Researcher: The target is a dienelactone hydrolase domain-containing protein from Autobranchia, possibly just one domain of it.

Target sequence: MKKFTTMSGEKVTIKSENPKGDLPCIVFDELLAESDKGLVVIQEWWGMNKQIKEEAHDIGKMGNFVTIVPDLYRGKIATDHEEAGHLMSNLDWPGAVKDIRATILHLKSMGCKKVGSLGL

Starting minibinder, 94 residues: SPRIKLLKLIADTMGELMDLSKKKGGLSVEELAKILMKAYKKLKKYGIDELIIEFSDDDDDDDDDDEELFIVSGNKVKIIDKNGNITKIIKFKN

A model of the two together, with the target as the first chain:
Amino acid sequence: MKKFTTMSGEKVTIKSENPKGDLPCIVFDELLAESDKGLVVIQEWWGMNKQIKEEAHDIGKMGNFVTIVPDLYRGKIATDHEEAGHLMSNLDWPGAVKDIRATILHLKSMGCKKVGSLGL
Amino acid sequence: SPRIKLLKLIADTMGELMDLSKKKGGLSVEELAKILMKAYKKLKKYGIDELIIEFSDDDDDDDDDDEELFIVSGNKVKIIDKNGNITKIIKFKN
């Protein structure tokens, strides 16, 4: 039997205390059986684009982390500097902190014992 | 390649910082902020603009209160409470 691991990670949606509602995430759990470390990889001002997902995957493989990328903009991705600035300046920081904490708790529920977060 | 070296540095640094929370008996917020600023400066050389750290202990002491988020950028460490409010800013000289 052959198991396929997607290069784009596994889509999950987690509950967050952010009033904006449920939080879409991408999880790379390839190292879960081998590591107790989890890392939240936080998007840049562009949103959860292909680049941040690829970086999260690579960091996990290099450091033996389970990694997760929370979609702080909930599906919006900026395509120019003006839009990126607008999305970032309108980000509700207290809500984003709740989202980051929700993703930390999700990694713990998956079995990670040591969890951190990193903004690129 | 420069990219591979950057990602390796990120992975090693975050691994070390995650281990720090288990050994921080007696560390003040100021001492922890200093350690995080040093780690940030290493990563900044490779284009990292912001380091966001929150640590969780496996300990079941539910009332450790204020597990705090540390945001490191520029020359400052901001400490954020569970509600998202900035409770402290520690400034460093460049």

What does the site look like?

Modeller: All structures and outcomes here are computed predictions, untested by experiment. The binder's first helix lies against target Leu39, Ile59, Met62 and Phe65, with salt bridges to target Lys37 and Lys114. Its first strand runs along the target strand around Ser117 and Leu118, near a target helix carrying Ile104 and Lys108.

Researcher: How is binding affected by mutating binder Leu7 to Tyr and Ile52 to Thr?

Modeller: Positively, in the prediction, and both mutations carry forward. In the first helix, Tyr7 keeps leucine's contacts with target Asp58, Ile59 and Met62 and also reaches Glu55. In the first strand, Thr52 gives up target Ile42, and its backbone pairs with target Ser117 instead of Leu118. Tyrosine may suit a greasy patch with a polar rim, but neither mutation is isolated.

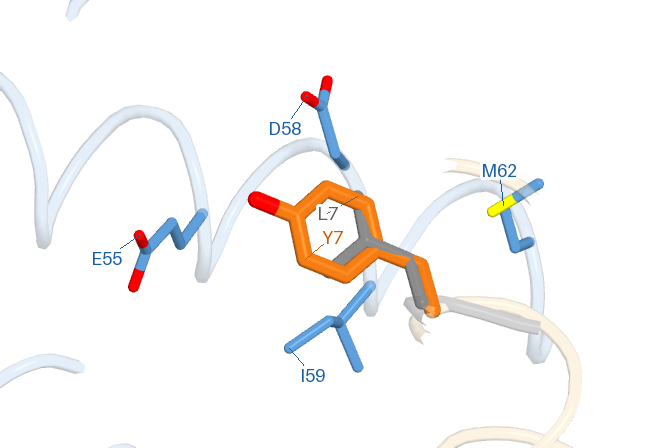
Leu7 to Tyr, with the old side chain gray, the new one orange, and target Glu55, Asp58, Ile59 and Met62 blue. These views use one predicted model apiece and draw its polar contacts as dashes; a bond that most other predictions lack is treated as absent in the text.

Researcher: Does Ala11 to Thr with Ile53 to Tyr give a stronger binder, a weaker one, or no change?

Modeller: A weaker one, as modelled. Helix residue Ala11 touches target Met62, while threonine also meets Ile59, Gly63 and Phe65. Strand residue 53 goes from grazing target Val115 and Gly116 to resting on Gly116. Binder Met18 loses target Leu39, so the added bulk may disturb how the helix sits.

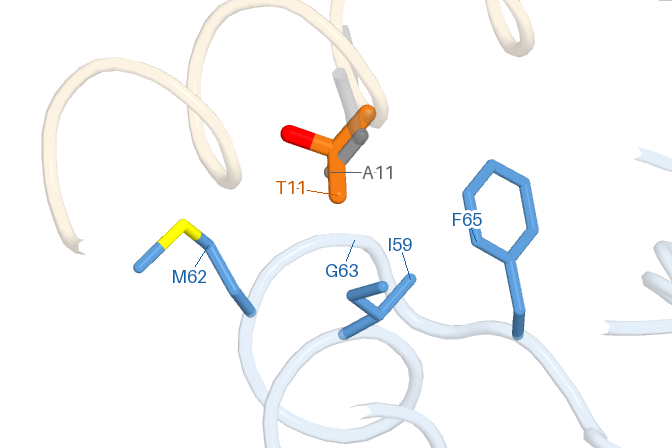
Ala11 to Thr, with target Ile59, Met62, Gly63 and Phe65.

Researcher: How does the Glu54 to Trp variant rank against the best design so far?

Modeller: Level with it in predicted binding, so glutamate stays. This strand position trades a salt bridge to target Lys108 for contact with target Val97, Ile100, Arg101 and Ile104, plus a hydrogen bond to Ser117. The new packing may simply offset the lost charge pair.

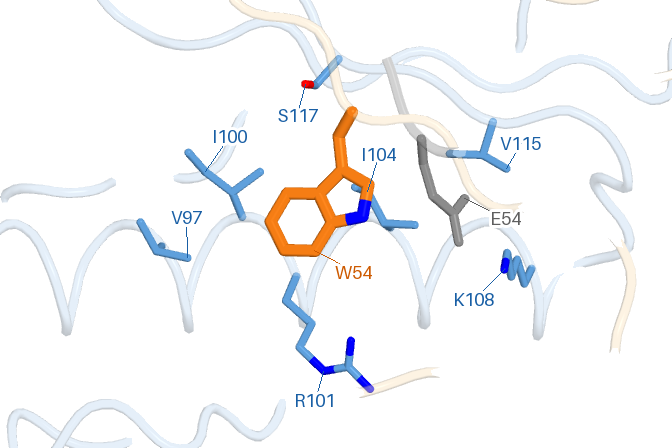
Glu54 to Trp, with target Val97, Ile100, Arg101, Ile104 and Lys108.

Researcher: I need at least the best design so far. Does Ile10 to Leu with Glu54 to Trp clear that bar?

Modeller: Yes, it is predicted to match it, though it is not kept. Helix residue 10 moves from target Ile59 to Leu118 and Leu120, and Trp54 again swaps the salt bridge for packing against the target helix. The contacts rearrange without a clear gain.

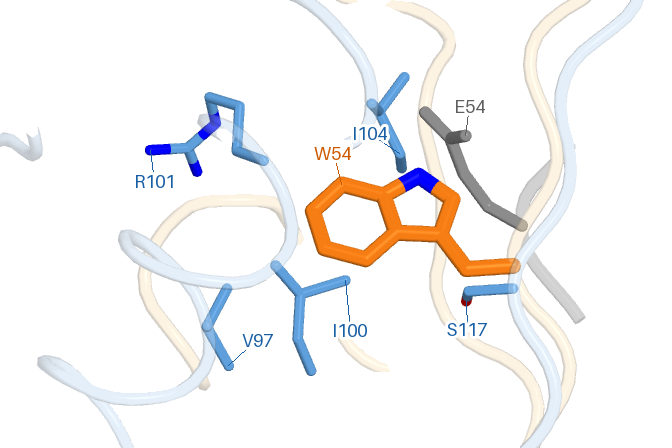
Glu54 to Trp, with target Val97, Ile100, Arg101, Ile104 and Ser117, and the old binder laid onto the new pose.

Researcher: What does Asp63 to Gln do to binding?

Modeller: Little, by the prediction. Neither side chain makes a lasting target contact from this binder loop, which probably explains why the charge is dispensable.

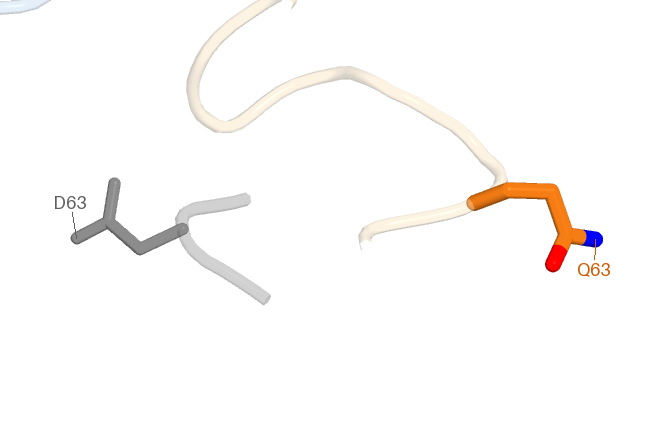
Asp63 to Gln, with the old binder laid onto the new pose and no target residue near enough to draw.

Researcher: Is Ile53 to Leu stronger, weaker or unchanged?

Modeller: Essentially unchanged in computed binding. Both similarly sized hydrophobic side chains only brush target Val115 and Gly116, and isoleucine stays.

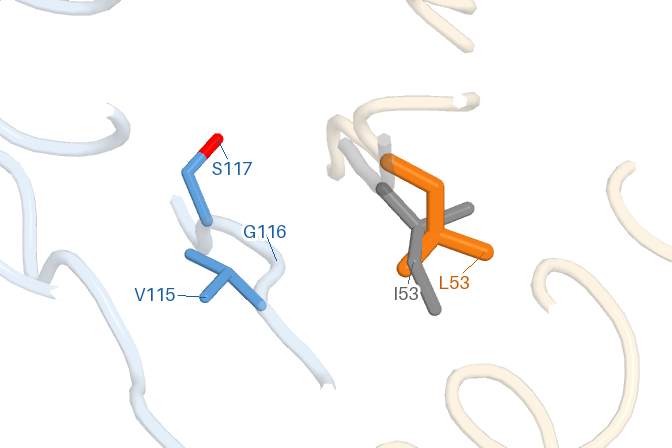
Ile53 to Leu, with target Val115, Gly116 and Ser117.

Researcher: Where does Ala11 to Trp with Leu51 to Met rank?

Modeller: Far below the best design so far in predicted binding. Beforehand, Ala11 sits against target Met62 and strand residue Leu51 skims target Ser117 and Leu118. The variant cannot be placed reliably, so its contacts are unknown. Tryptophan may be too large there, but the methionine could also contribute.

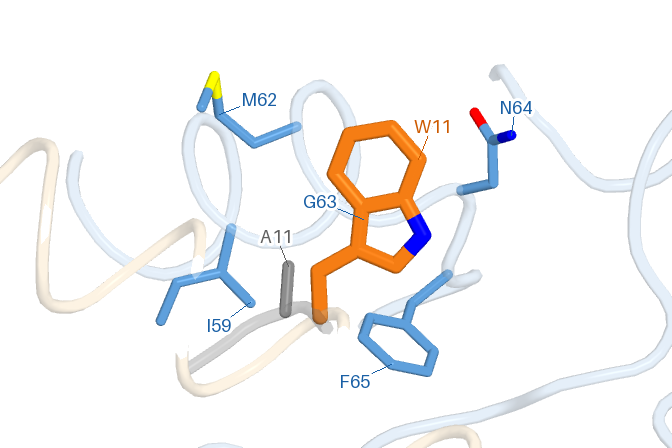
Ala11 to Trp, with target Ile59, Met62, Gly63 and Phe65.

Researcher: Does Ile10 to Tyr with Asp61 to Lys at least match the best design so far?

Modeller: No, it is predicted to fall far short. The mutations replace Ile10, which touches target Ile59, and loop residue Asp61, which pairs with target Lys113. Crowding and charge repulsion are both plausible, but the new arrangement is too uncertain to tell.

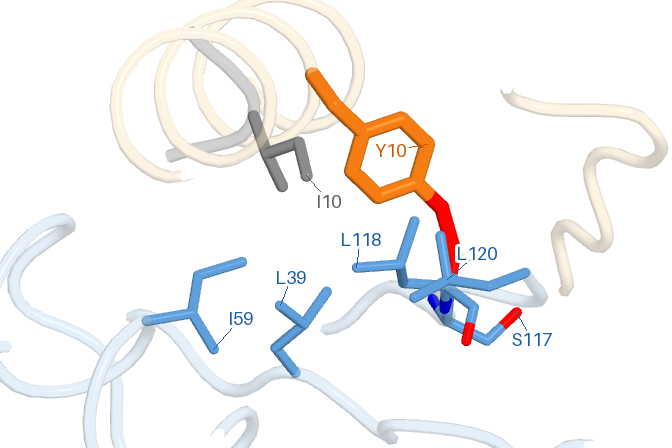
Ile10 to Tyr, with target Leu39, Ile59, Leu118 and Leu120.

Researcher: How does Glu54 to Val affect binding?

Modeller: It doesn't really, as modelled, and it is not kept. Valine loses the salt bridge to target Lys108 and touches Ile104, apparently another even trade of charge for hydrophobic contact.

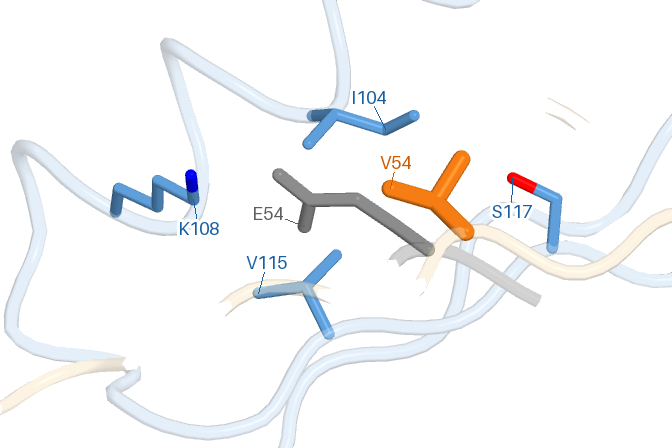
Glu54 to Val, with target Ile104, Lys108, Val115 and Ser117.

Researcher: Which bin takes Asp49 to Gly: stronger, weaker or no change?

Modeller: Stronger, in the prediction, and it carries forward. In the first strand, Asp49 hardly reaches target Gly119, whereas Gly49 pairs with it backbone to backbone. Binder Glu54 also gains contact with target Val115. Glycine's flexibility and lack of a side chain may let the strands draw together.

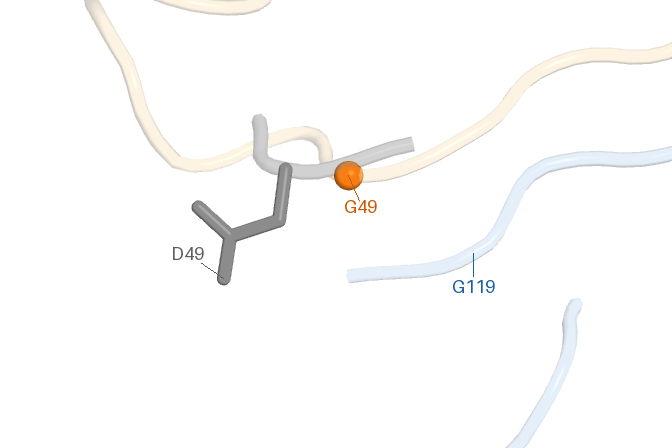
Asp49 to Gly, with target Gly119.

Researcher: How does Thr52 to Ile with Glu54 to Trp rank against that design?

Modeller: Below it in predicted binding. Ile52 exchanges threonine's hydrogen bonds to target Ser117 for contact with Ile42 and backbone pairing with Leu118 and Gly119. Binder Trp54 pairs with target Ser117 instead of Val115. The binder shifts, and its Gly49 and Glu50 lose their bonds to target Gly119, suggesting a less favorable strand alignment.

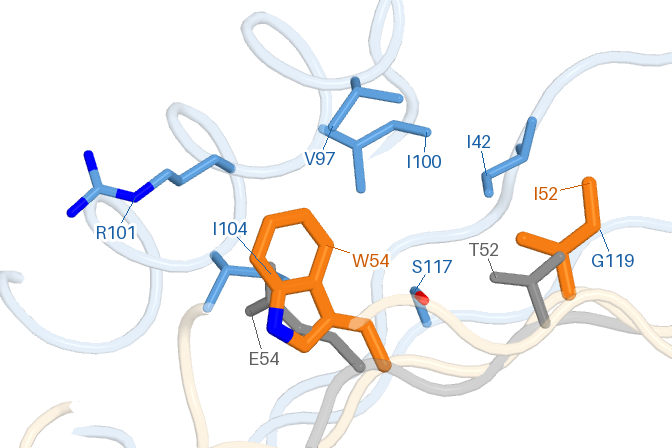
Thr52 to Ile and Glu54 to Trp, with target Ile42, Ile104, Ser117 and Gly119, and the old binder laid onto the new pose.

Researcher: Is Glu50 to Phe with Glu54 to Leu at least as good as the best design so far?

Modeller: Yes, it is predicted to surpass it, and both mutations are kept. Strand residue Phe50 retains the backbone bond to target Gly119 and adds packing against it and Ile42. Binder Leu54 gives up the salt bridge but lies against target Ile104 and Lys108, still paired with Val115. Together they appear to cover hydrophobic surface while preserving the alignment.

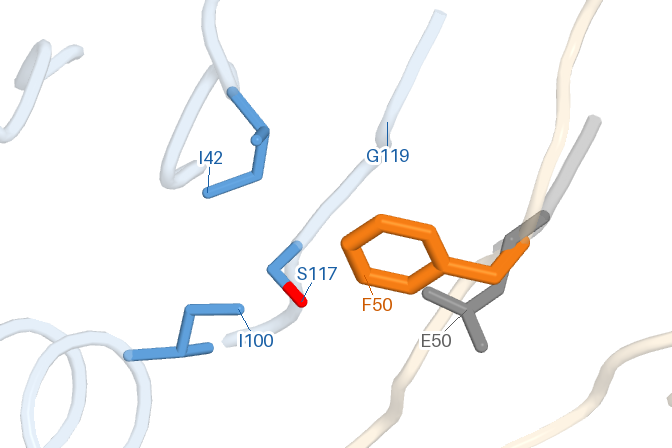
Glu50 to Phe, with target Ile42, Ile100, Ser117 and Gly119.

Researcher: How is binding affected by Met18 to Glu with Asp19 to Trp?

Modeller: Very negatively, as computed. In the first helix, Met18 nestles among target Lys37, Leu39, Phe65, Lys114 and Val115, while glutamate keeps only Lys114. Binder Asp19 forms salt bridges with both lysines, while tryptophan finds no steady partner. Either loss could account for the drop.

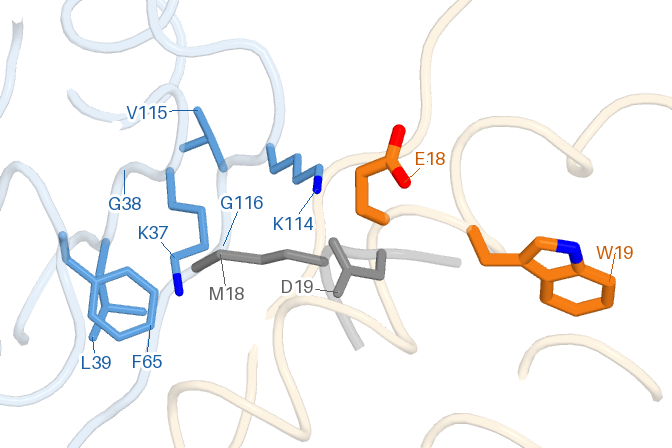
Met18 to Glu and Asp19 to Trp, with target Lys37, Leu39, Phe65, Lys114 and Val115.

Researcher: Is Phe50 to Asp with Leu54 to Glu stronger, weaker or the same?

Modeller: Weaker, by the prediction. Both positions keep their backbone pairing, but Asp50 loses target Ile42 and Glu54 loses target Ile104. The restored salt bridge to target Lys108 apparently cannot repay the combined loss of packing.

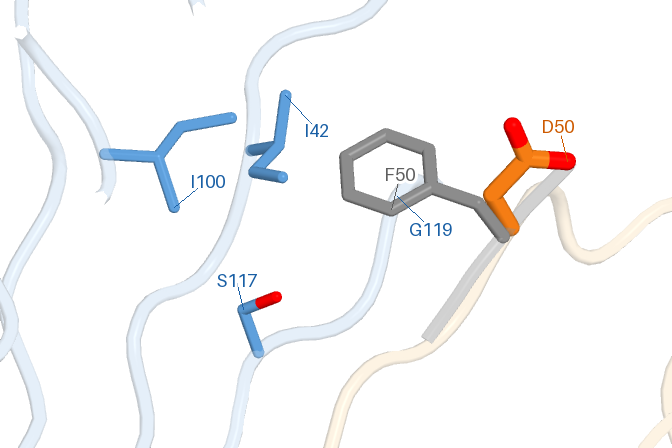
Phe50 to Asp, with target Ile42, Ile100, Ser117 and Gly119.

Researcher: Where does Gly15 to Ser with Met18 to Ile rank?

Modeller: Far below the best design so far in modelled binding. Helix residue 15 still hydrogen bonds to target Lys37, but Ile18 loses target Lys37 and Leu39 while gaining Gly116. Binder Leu54 also loses its backbone bond to target Val115. Added bulk at 15 or branching at 18 may unsettle the neighboring strand.

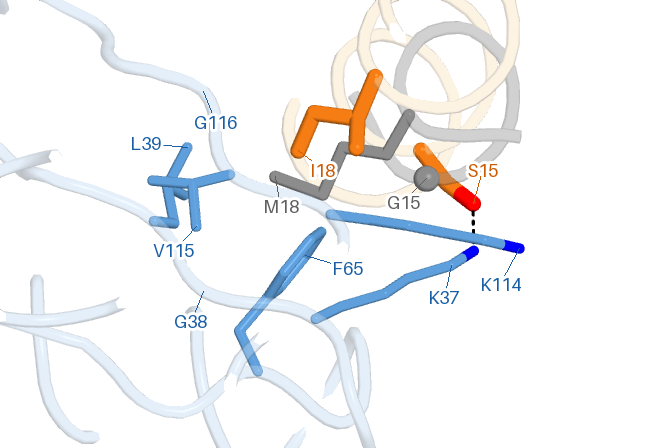
Gly15 to Ser and Met18 to Ile, with target Lys37, Leu39, Phe65, Val115 and Gly116.

Researcher: Does Lys8 to Met with Phe50 to Gly meet the bar of the best design so far?

Modeller: No, its predicted binding falls far short. Helix residue 8 only grazes target Met62 either way. Binder Gly50 loses both the ring's contact with target Ile42 and the backbone bond to Gly119, making it the likelier cause, though it is not isolated.

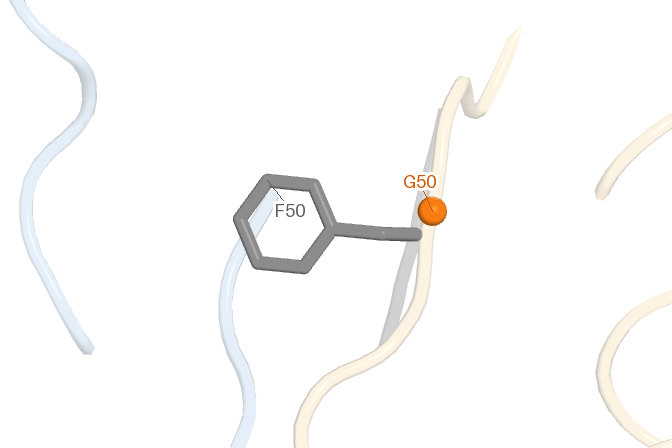
Phe50 to Gly, with the old binder laid onto the new pose and no target residue near enough to draw.

Researcher: Which design is best overall?

Modeller: The one carrying Leu7 to Tyr, Asp49 to Gly, Glu50 to Phe, Ile52 to Thr and Glu54 to Leu. It is predicted to bind far better than the start, with a confidently modelled interface.

Final sequence: SPRIKLYKLIADTMGELMDLSKKKGGLSVEELAKILMKAYKKLKKYGIGFLTILFSDDDDDDDDDDEELFIVSGNKVKIIDKNGNITKIIKFKN

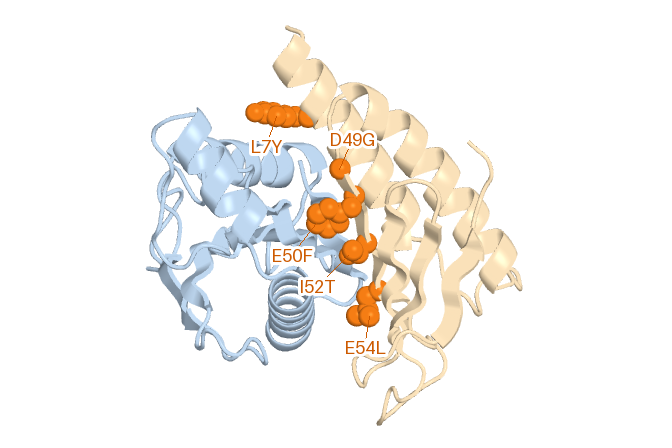
The final complex, with the target pale blue, the binder pale orange and side chains that differ from the start as orange spheres.

Researcher: What does this target want from a binder?

Modeller: The predictions favor a strand paired with target Val115, Ser117 and Gly119. On the binder, that goes with glycine at 49, an aromatic ring at 50 against target Ile42, hydrogen-bonding threonine at 52, and leucine at 54 against target Ile104. Only the glycine's benefit is shown alone.

In the binder helix, they favor tyrosine at 7, hydrophobic side chains at 10 and 14, small residues at 11 and 15, flexible methionine at 18, and an acid at 19 facing target Lys37 and Lys114. Judging from paired mutations, they disfavor enlarging binder positions 11 or 15, replacing Met18 or Asp19, removing the ring at 50, and shifting the strand pairing.